# Supplementary Note: Substitutions in a Nanobody Against a CopG-Family Ribbon-Helix-Helix Protein

The target is an archaeal ribbon-helix-helix protein of the CopG family, possibly a single domain of it.

Target sequence: MAEGVIARVSKDIKKDIEFFAREEQTDKSQIIRELLAVGVKQKRLGYALDGYGKHELSLGKAAEMARLPLADFMEQAAKKGIPLTYSKNDLMRDFSAAG

Starting nanobody, numbered sequentially along the chain: EVQLVESGGGLVQPGGSLRLSCAASGRISRNYAMAWFRQAPGQEREFVAGIIWSIGFTLYADSVRGRFTNSRDNSKNTLYLQMNSLRAEDTAVYYCAAVEISALLSDSPVERAAYWGQGTLVTVSS

All structures and all effects on binding reported here were computed, the latter from the predicted interfaces, and none was measured by experiment.

## 1. N31H + A35F

As for N31H + A35F, the binder is predicted to end up binding worse than the incumbent, here the starting design. Both positions are in CDR1. In the incumbent, binder Asn31 packs on target Leu70 and its side chain hydrogen-bonds to the backbone of target Ala71, while binder Ala35 lies against target Phe95. The mutant has no reliably placed interface, so the new contacts cannot be read. The much larger Phe35 may not fit where alanine did, but the pair does not separate the two effects. The incumbent stays.

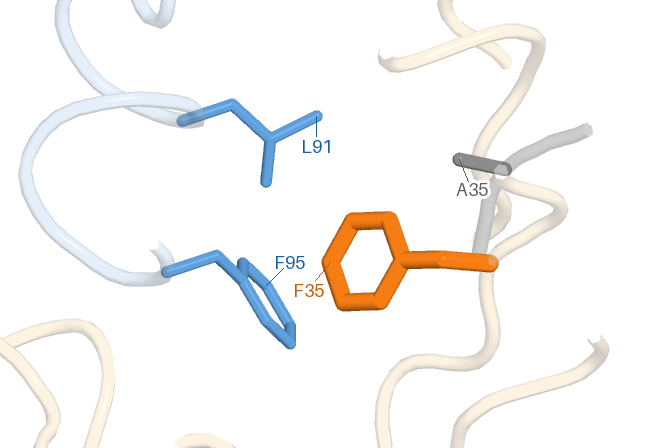
Close-up of A35F, with the old side chain gray, the new one orange, and target residues Leu91 and Phe95 blue. Throughout, dashed lines are the polar contacts of just the one model drawn; the text counts only contacts that most of the models share.

## 2. V99I + S102A + A114G

For V99I + S102A + A114G, all in CDR3, the model expects binding to fall. In the incumbent, binder Val99 packs on target Asp94 and Phe95. Binder Ser102 hydrogen-bonds to target Asp94 through both its backbone and its side chain, and binder Ala114 only grazes target Ala98. The model cannot settle on a pose for the mutant. Alanine at 102 lacks the hydroxyl needed for the side-chain hydrogen bond, which may contribute, but three substitutions are mixed here. The incumbent is kept.

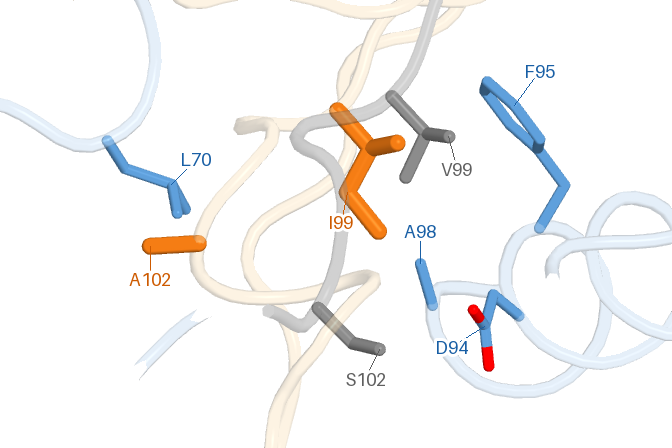
Close-up of V99I and S102A, with target residues Leu70, Asp94, Phe95 and Ala98.

## 3. V99I

V99I alone appears to impair predicted binding to the target. Binder Val99, in CDR3, again starts out packed on target Asp94 and Phe95, and the mutant again lacks a dependable pose. The substitution is therefore enough for a predicted loss in this background without S102A or A114G, whose own effects remain unknown. Valine and isoleucine are both nonpolar and differ little in size, so the contacts do not explain the result. The starting design remains the incumbent.

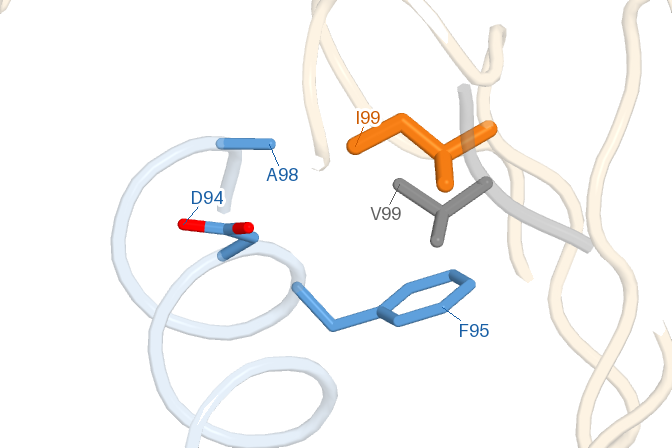
Close-up of V99I, with target residues Asp94, Phe95 and Ala98.

## 4. A33I

The A33I mutant is predicted to bind the target far more avidly than the incumbent. Binder Ala33, in CDR1, makes only slight contact with target Tyr86, Leu91 and Phe95, whereas Ile33 packs firmly on Tyr86 and Phe95. Elsewhere, binder Ile55 gains target Ala78, Phe57 gains Tyr86 and Ile101 gains Ala71. In exchange, binder Asn31 loses both its packing on Leu70 and its hydrogen bond to the backbone of Ala71, and Phe37 loses Met92. A likely reason is that the larger nonpolar side chain covers more of the target's aromatic surface. A33I becomes the incumbent.

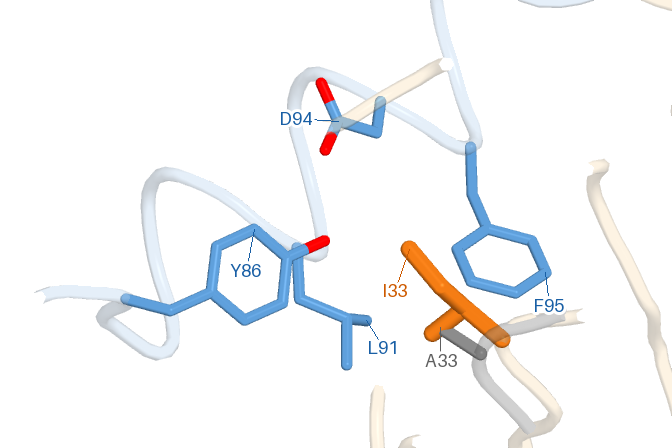
Close-up of A33I, with target residues Tyr86, Leu91, Asp94 and Phe95.

## 5. A113I

The A113I mutant is predicted to engage the target far less strongly than the incumbent does. Residue 113, in CDR3, makes only marginal contact with target Ala98 both before and after the substitution. The changes lie elsewhere: binder Ile33 loses target Phe95, Ile55 loses Ala78 and Phe57 loses Tyr86, while Asn31 and Phe37 recover the contacts they gave up in the previous mutant. The added bulk may disturb the binder's own packing, though the contacts do not show this directly. The incumbent is unchanged.

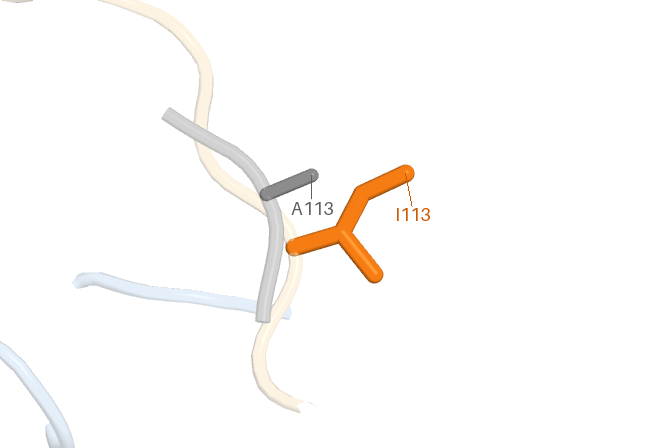
Close-up of A113I, where no target residue is close enough to be drawn.

## 6. I28T + S54V + L59F

Here is the predicted takeaway for I28T + S54V + L59F: binding improves. Residue 28, in CDR1, has no steady target contact in either form. In CDR2, Ser54 packs on target Ala71, and Val54 keeps that contact while adding Glu75. Phe59 touches the same residues as Leu59 did: target Tyr86, Ser87, Lys88 and Leu91. The backbone of binder Tyr60 gains a hydrogen bond to Lys88, and Leu104 gains Leu84. Against this, binder Ile52 loses Met74, and Phe57 loses Leu84 and Tyr86. Valine's nonpolar side chain plausibly suits Ala71 better than serine's, but the gain belongs to the set. All three substitutions enter the incumbent.

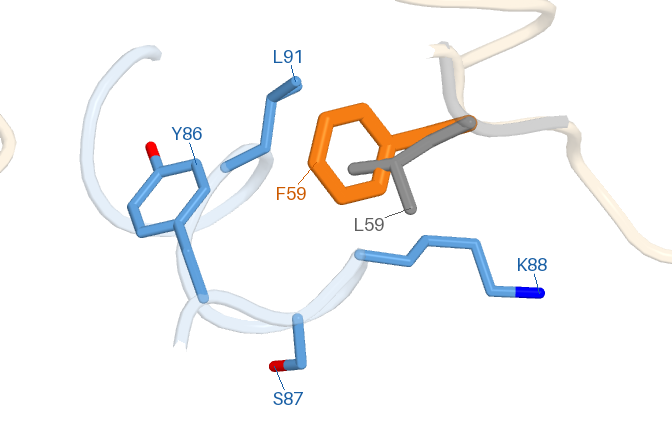
Close-up of L59F, with target residues Tyr86, Ser87, Lys88 and Leu91.

## 7. F59M

As for F59M, the binder is predicted to bind about as well as before. In CDR2, Met59 keeps the packing of Phe59 on target Tyr86, Lys88 and Leu91 but gives up Ser87. Binder Leu104 also loses target Leu84. Both side chains are large and nonpolar, which may be why the exchange costs so little. Phe59 stays in the incumbent.

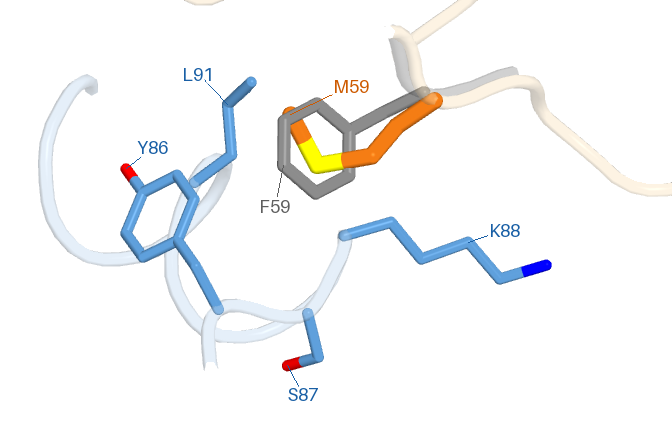
Close-up of F59M, with target residues Tyr86, Ser87, Lys88 and Leu91.

## 8. F57M + V99I

For F57M + V99I, the model expects binding to rise. In CDR2, Phe57 has only a weak contact with target Tyr86, whereas Met57 packs on target Leu84. In CDR3, Val99 packs on target Phe95, and Ile99 adds Asp94. Binder Ile101 loses Ala71 and Leu104 loses Leu84. Methionine's nonpolar side chain is a reasonable partner for Leu84, but the pair shares the credit. V99I alone was predicted to be harmful in the starting design, so its effect seems to depend on its surroundings. Both substitutions are carried forward.

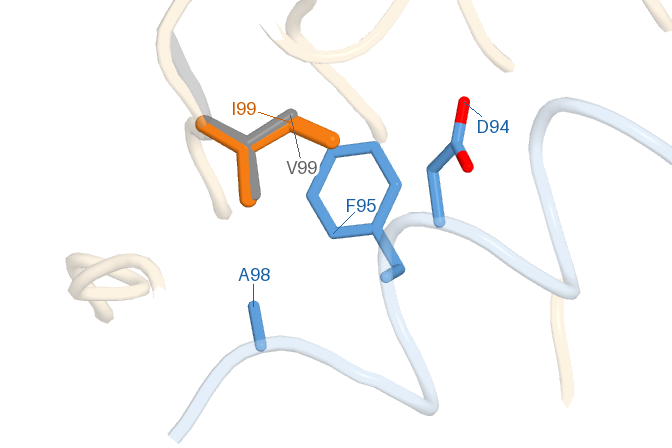
Close-up of V99I, with target residues Asp94, Phe95 and Ala98.

## 9. V54F + M57T + F59M

V54F + M57T + F59M, all in CDR2, appears to impair predicted binding to the target severely. The incumbent has Val54 on target Ala71 and Glu75, Met57 on Leu84, and Phe59 on Tyr86, Ser87, Lys88 and Leu91. No trustworthy pose emerges for the mutant. F59M alone was nearly neutral in an earlier incumbent, so suspicion falls more on the bulk of Phe54 or the loss of nonpolar surface at 57, which this mutant cannot separate. The incumbent stands.

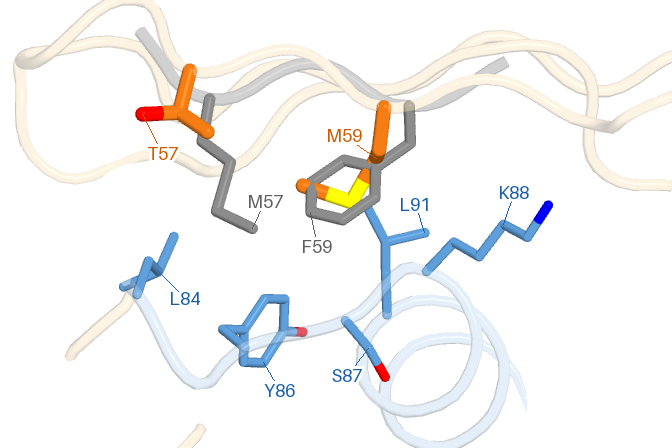
Close-up of F59M and M57T, with target residues Leu84, Tyr86, Ser87, Lys88 and Leu91.

## 10. R30L + F59V

The R30L + F59V mutant is likely, by prediction, to bind the target less avidly than the incumbent. In CDR1, Arg30 forms a salt bridge with target Asp72 and Glu75, while Leu30 merely brushes Ala71. In CDR2, the smaller Val59 keeps only Lys88 of the four residues that Phe59 touches. Binder Met57 gains Tyr86, but the Tyr60 backbone hydrogen bond to Lys88 and the packing of Ala114 on Ala98 both disappear. Leaving two acidic target residues without their positive partner is a probable cost, although F59V may add to it. The incumbent is retained.

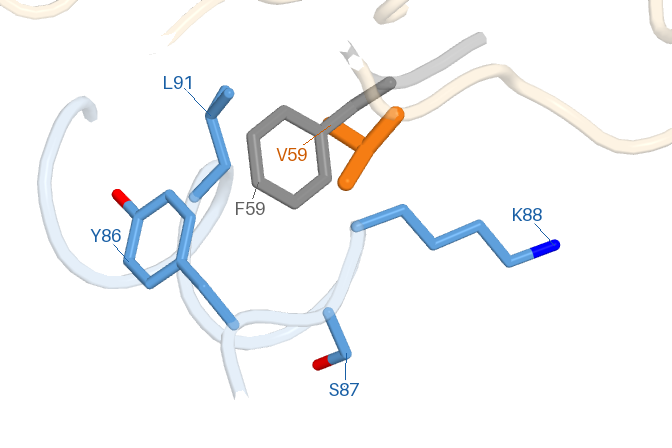
Close-up of F59V, with target residues Tyr86, Ser87, Lys88 and Leu91.

## 11. G50L + V54I

The G50L + V54I mutant is predicted to engage the target far less strongly than the incumbent does. Both substitutions, in CDR2, add contacts of their own: Leu50 packs on target Leu91, which Gly50 hardly reached, and Ile54 adds Met74 to Ala71 and Glu75. Binder Ile101 also gains Ala71. However, Ile33 loses Leu91, Phe47 loses Lys88 and Phe59 loses Ser87. A large side chain in place of glycine may crowd its neighbors, but the share due to V54I is unknown. The incumbent holds its place.

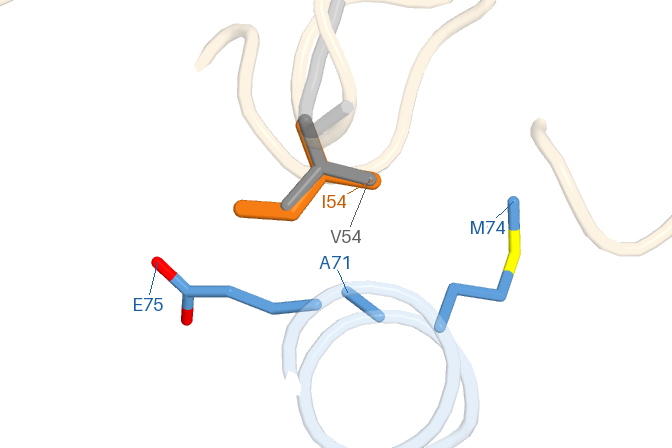
Close-up of V54I, with target residues Ala71, Met74 and Glu75.

## 12. R30F + V54F

Here is the predicted takeaway for R30F + V54F: binding deteriorates greatly. In the incumbent, Arg30 of CDR1 bridges target Asp72 and Glu75, and Val54 of CDR2 packs on Ala71 and Glu75. The mutant yields no interface that can be read with confidence. Phe30 cannot replace arginine's positive charge, a plausible part of the loss. V54F also featured in the failed CDR2 triple, but neither mutant tests it alone. The incumbent is not replaced.

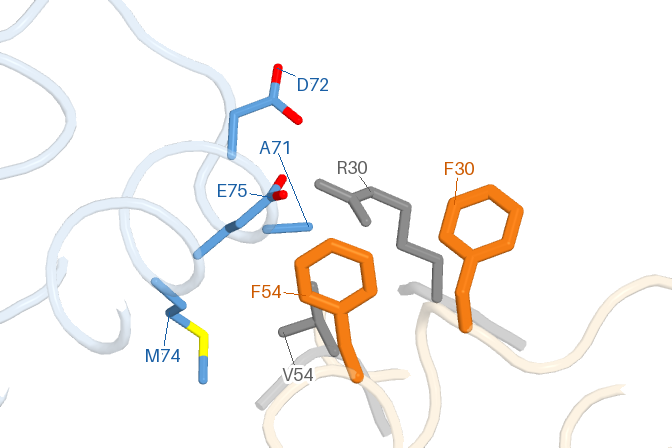
Close-up of V54F and R30F, with target residues Ala71, Asp72, Met74 and Glu75.

## 13. I52Y + A98I + I99Y

As for I52Y + A98I + I99Y, the binder is predicted to end up binding far worse. In the incumbent, Ile52 of CDR2 packs on target Tyr86. In CDR3, Ala98 lightly touches Phe95, and Ile99 packs on Asp94 and Phe95. The mutant's pose is too uncertain to show what replaces these contacts. All three new side chains are larger, so crowding is a fair suspicion, but not one that can be assigned to a position. The incumbent remains.

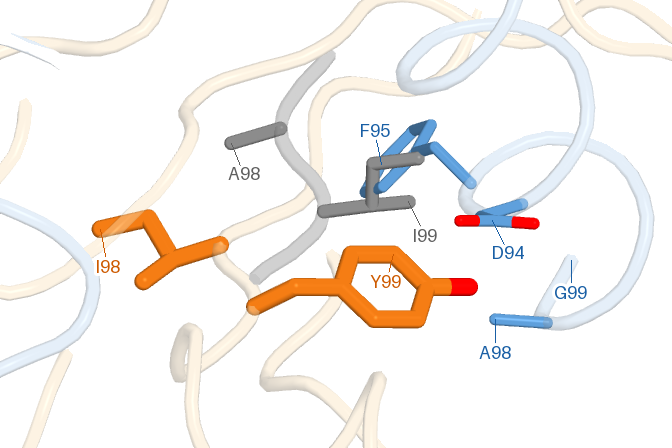
Close-up of I99Y and A98I, with target residues Asp94, Phe95, Ala98 and Gly99.

## 14. S102T + A114T

For S102T + A114T, both in CDR3, the model expects binding to hold. Residue 102 has only a faint contact with target Leu70, as serine or as threonine. Ala114 packs on target Ala98, whereas Thr114 packs on Phe95 instead, and binder Ile101 gains Ala71. Little is won or lost overall, in keeping with two small side chains replaced by slightly larger ones. The substitutions are not carried forward.

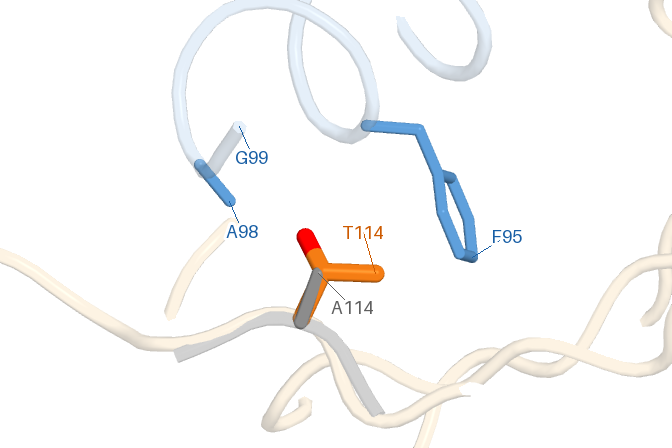
Close-up of A114T, with target residues Phe95, Ala98 and Gly99.

## 15. A98S + L104F

A98S + L104F, again in CDR3, appears to impair predicted binding to the target severely. Residue 98 has the same slight contact with target Phe95 in both forms. Leu104 packs on target Leu59, Met74 and Tyr86, but Phe104 abandons all three for Asp94. Binder Ile101 also loses Leu70, and Ala103 loses Asp94. Arg30 gains packing on Ala71, and the Asn31 side chain a hydrogen bond to that residue's backbone. Trading nonpolar partners for an acidic one probably hurts, though A98S is not excluded as a contributor. The incumbent stays.

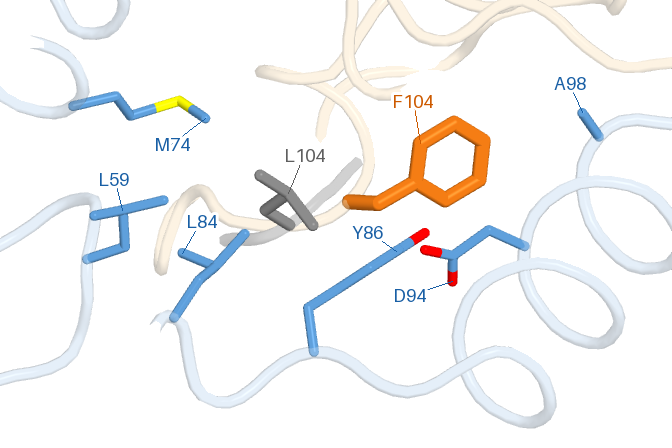
Close-up of L104F, with target residues Leu59, Met74, Leu84, Tyr86, Asp94 and Ala98.

## 16. V54S

The V54S mutant is likely, by prediction, to bind the target less avidly than the incumbent. In CDR2, Ser54 keeps the packing on target Ala71 but loses Glu75. Two gains elsewhere, binder Ile101 on Ala71 and a hydrogen bond from binder Asp107 to target Ser58, do not make up for it in the prediction. Serine is smaller and more polar, and so probably a poorer match for Ala71. Val54 is kept.

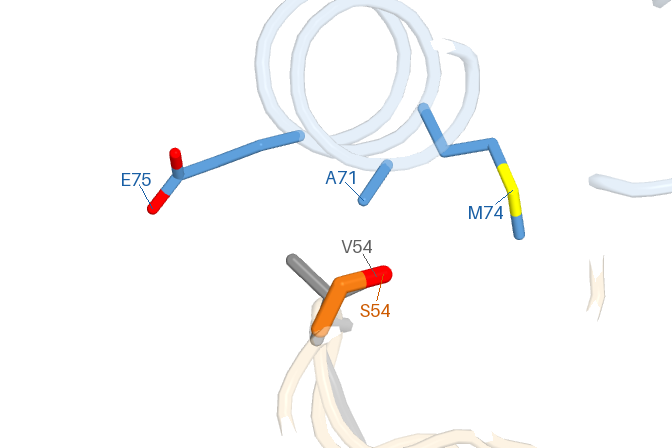
Close-up of V54S, with target residues Ala71, Met74 and Glu75.

## The final design

The best design overall is the incumbent from F57M + V99I, which also carries A33I, I28T, S54V and L59F. It is predicted to bind far better than the starting nanobody.

Final nanobody sequence: EVQLVESGGGLVQPGGSLRLSCAASGRTSRNYIMAWFRQAPGQEREFVAGIIWVIGMTFYADSVRGRFTNSRDNSKNTLYLQMNSLRAEDTAVYYCAAIEISALLSDSPVERAAYWGQGTLVTVSS

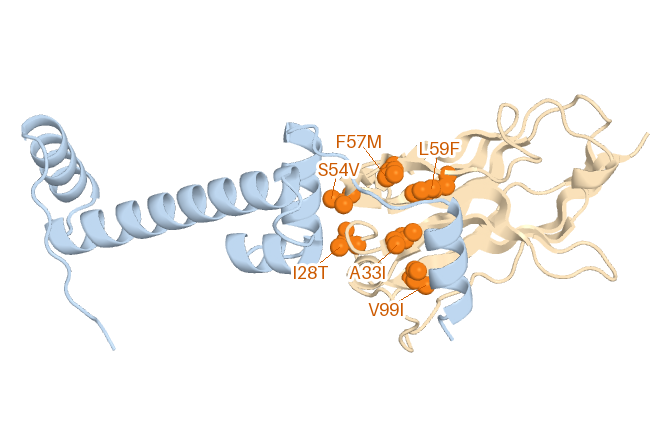
The whole final complex, with the target pale blue, the binder pale orange, and the side chains that differ from the start shown as orange spheres.

## What this target wants from a binder

The predictions favor a broad nonpolar surface on the binder, framed by a few well-placed charges. The clearest single lesson is at position 33, where isoleucine covers target Tyr86 and Leu91 far better than alanine. At 54, valine is favored over serine beside Ala71 and Glu75. Phenylalanine there appears only in mutants predicted to be much worse, always with other substitutions, and isoleucine is unresolved.

Position 59 favors a large nonpolar side chain against Tyr86, Lys88 and Leu91. Phenylalanine and methionine are nearly equivalent, while valine loses most of the contacts. Met57 on Leu84 and Ile99 on Asp94 and Phe95 are favored as a pair, and Ile99 alone did not help the starting design. Leu104 suits the nonpolar patch of Leu59, Met74 and Tyr86, and phenylalanine is a doubtful replacement.

The charges matter too. Arg30 faces Asp72 and Glu75, and both mutants that replace it with a nonpolar residue are predicted to be worse, though neither tests it alone. Binder Asp62 pairs with target Lys88, whereas Arg65 places a like charge near that lysine, an untested weakness.

The predictions advise against added bulk at position 113, even though it barely meets the target. They also urge caution in enlarging Ala35, Gly50 or Ala98, where every larger side chain tried came in a losing combination.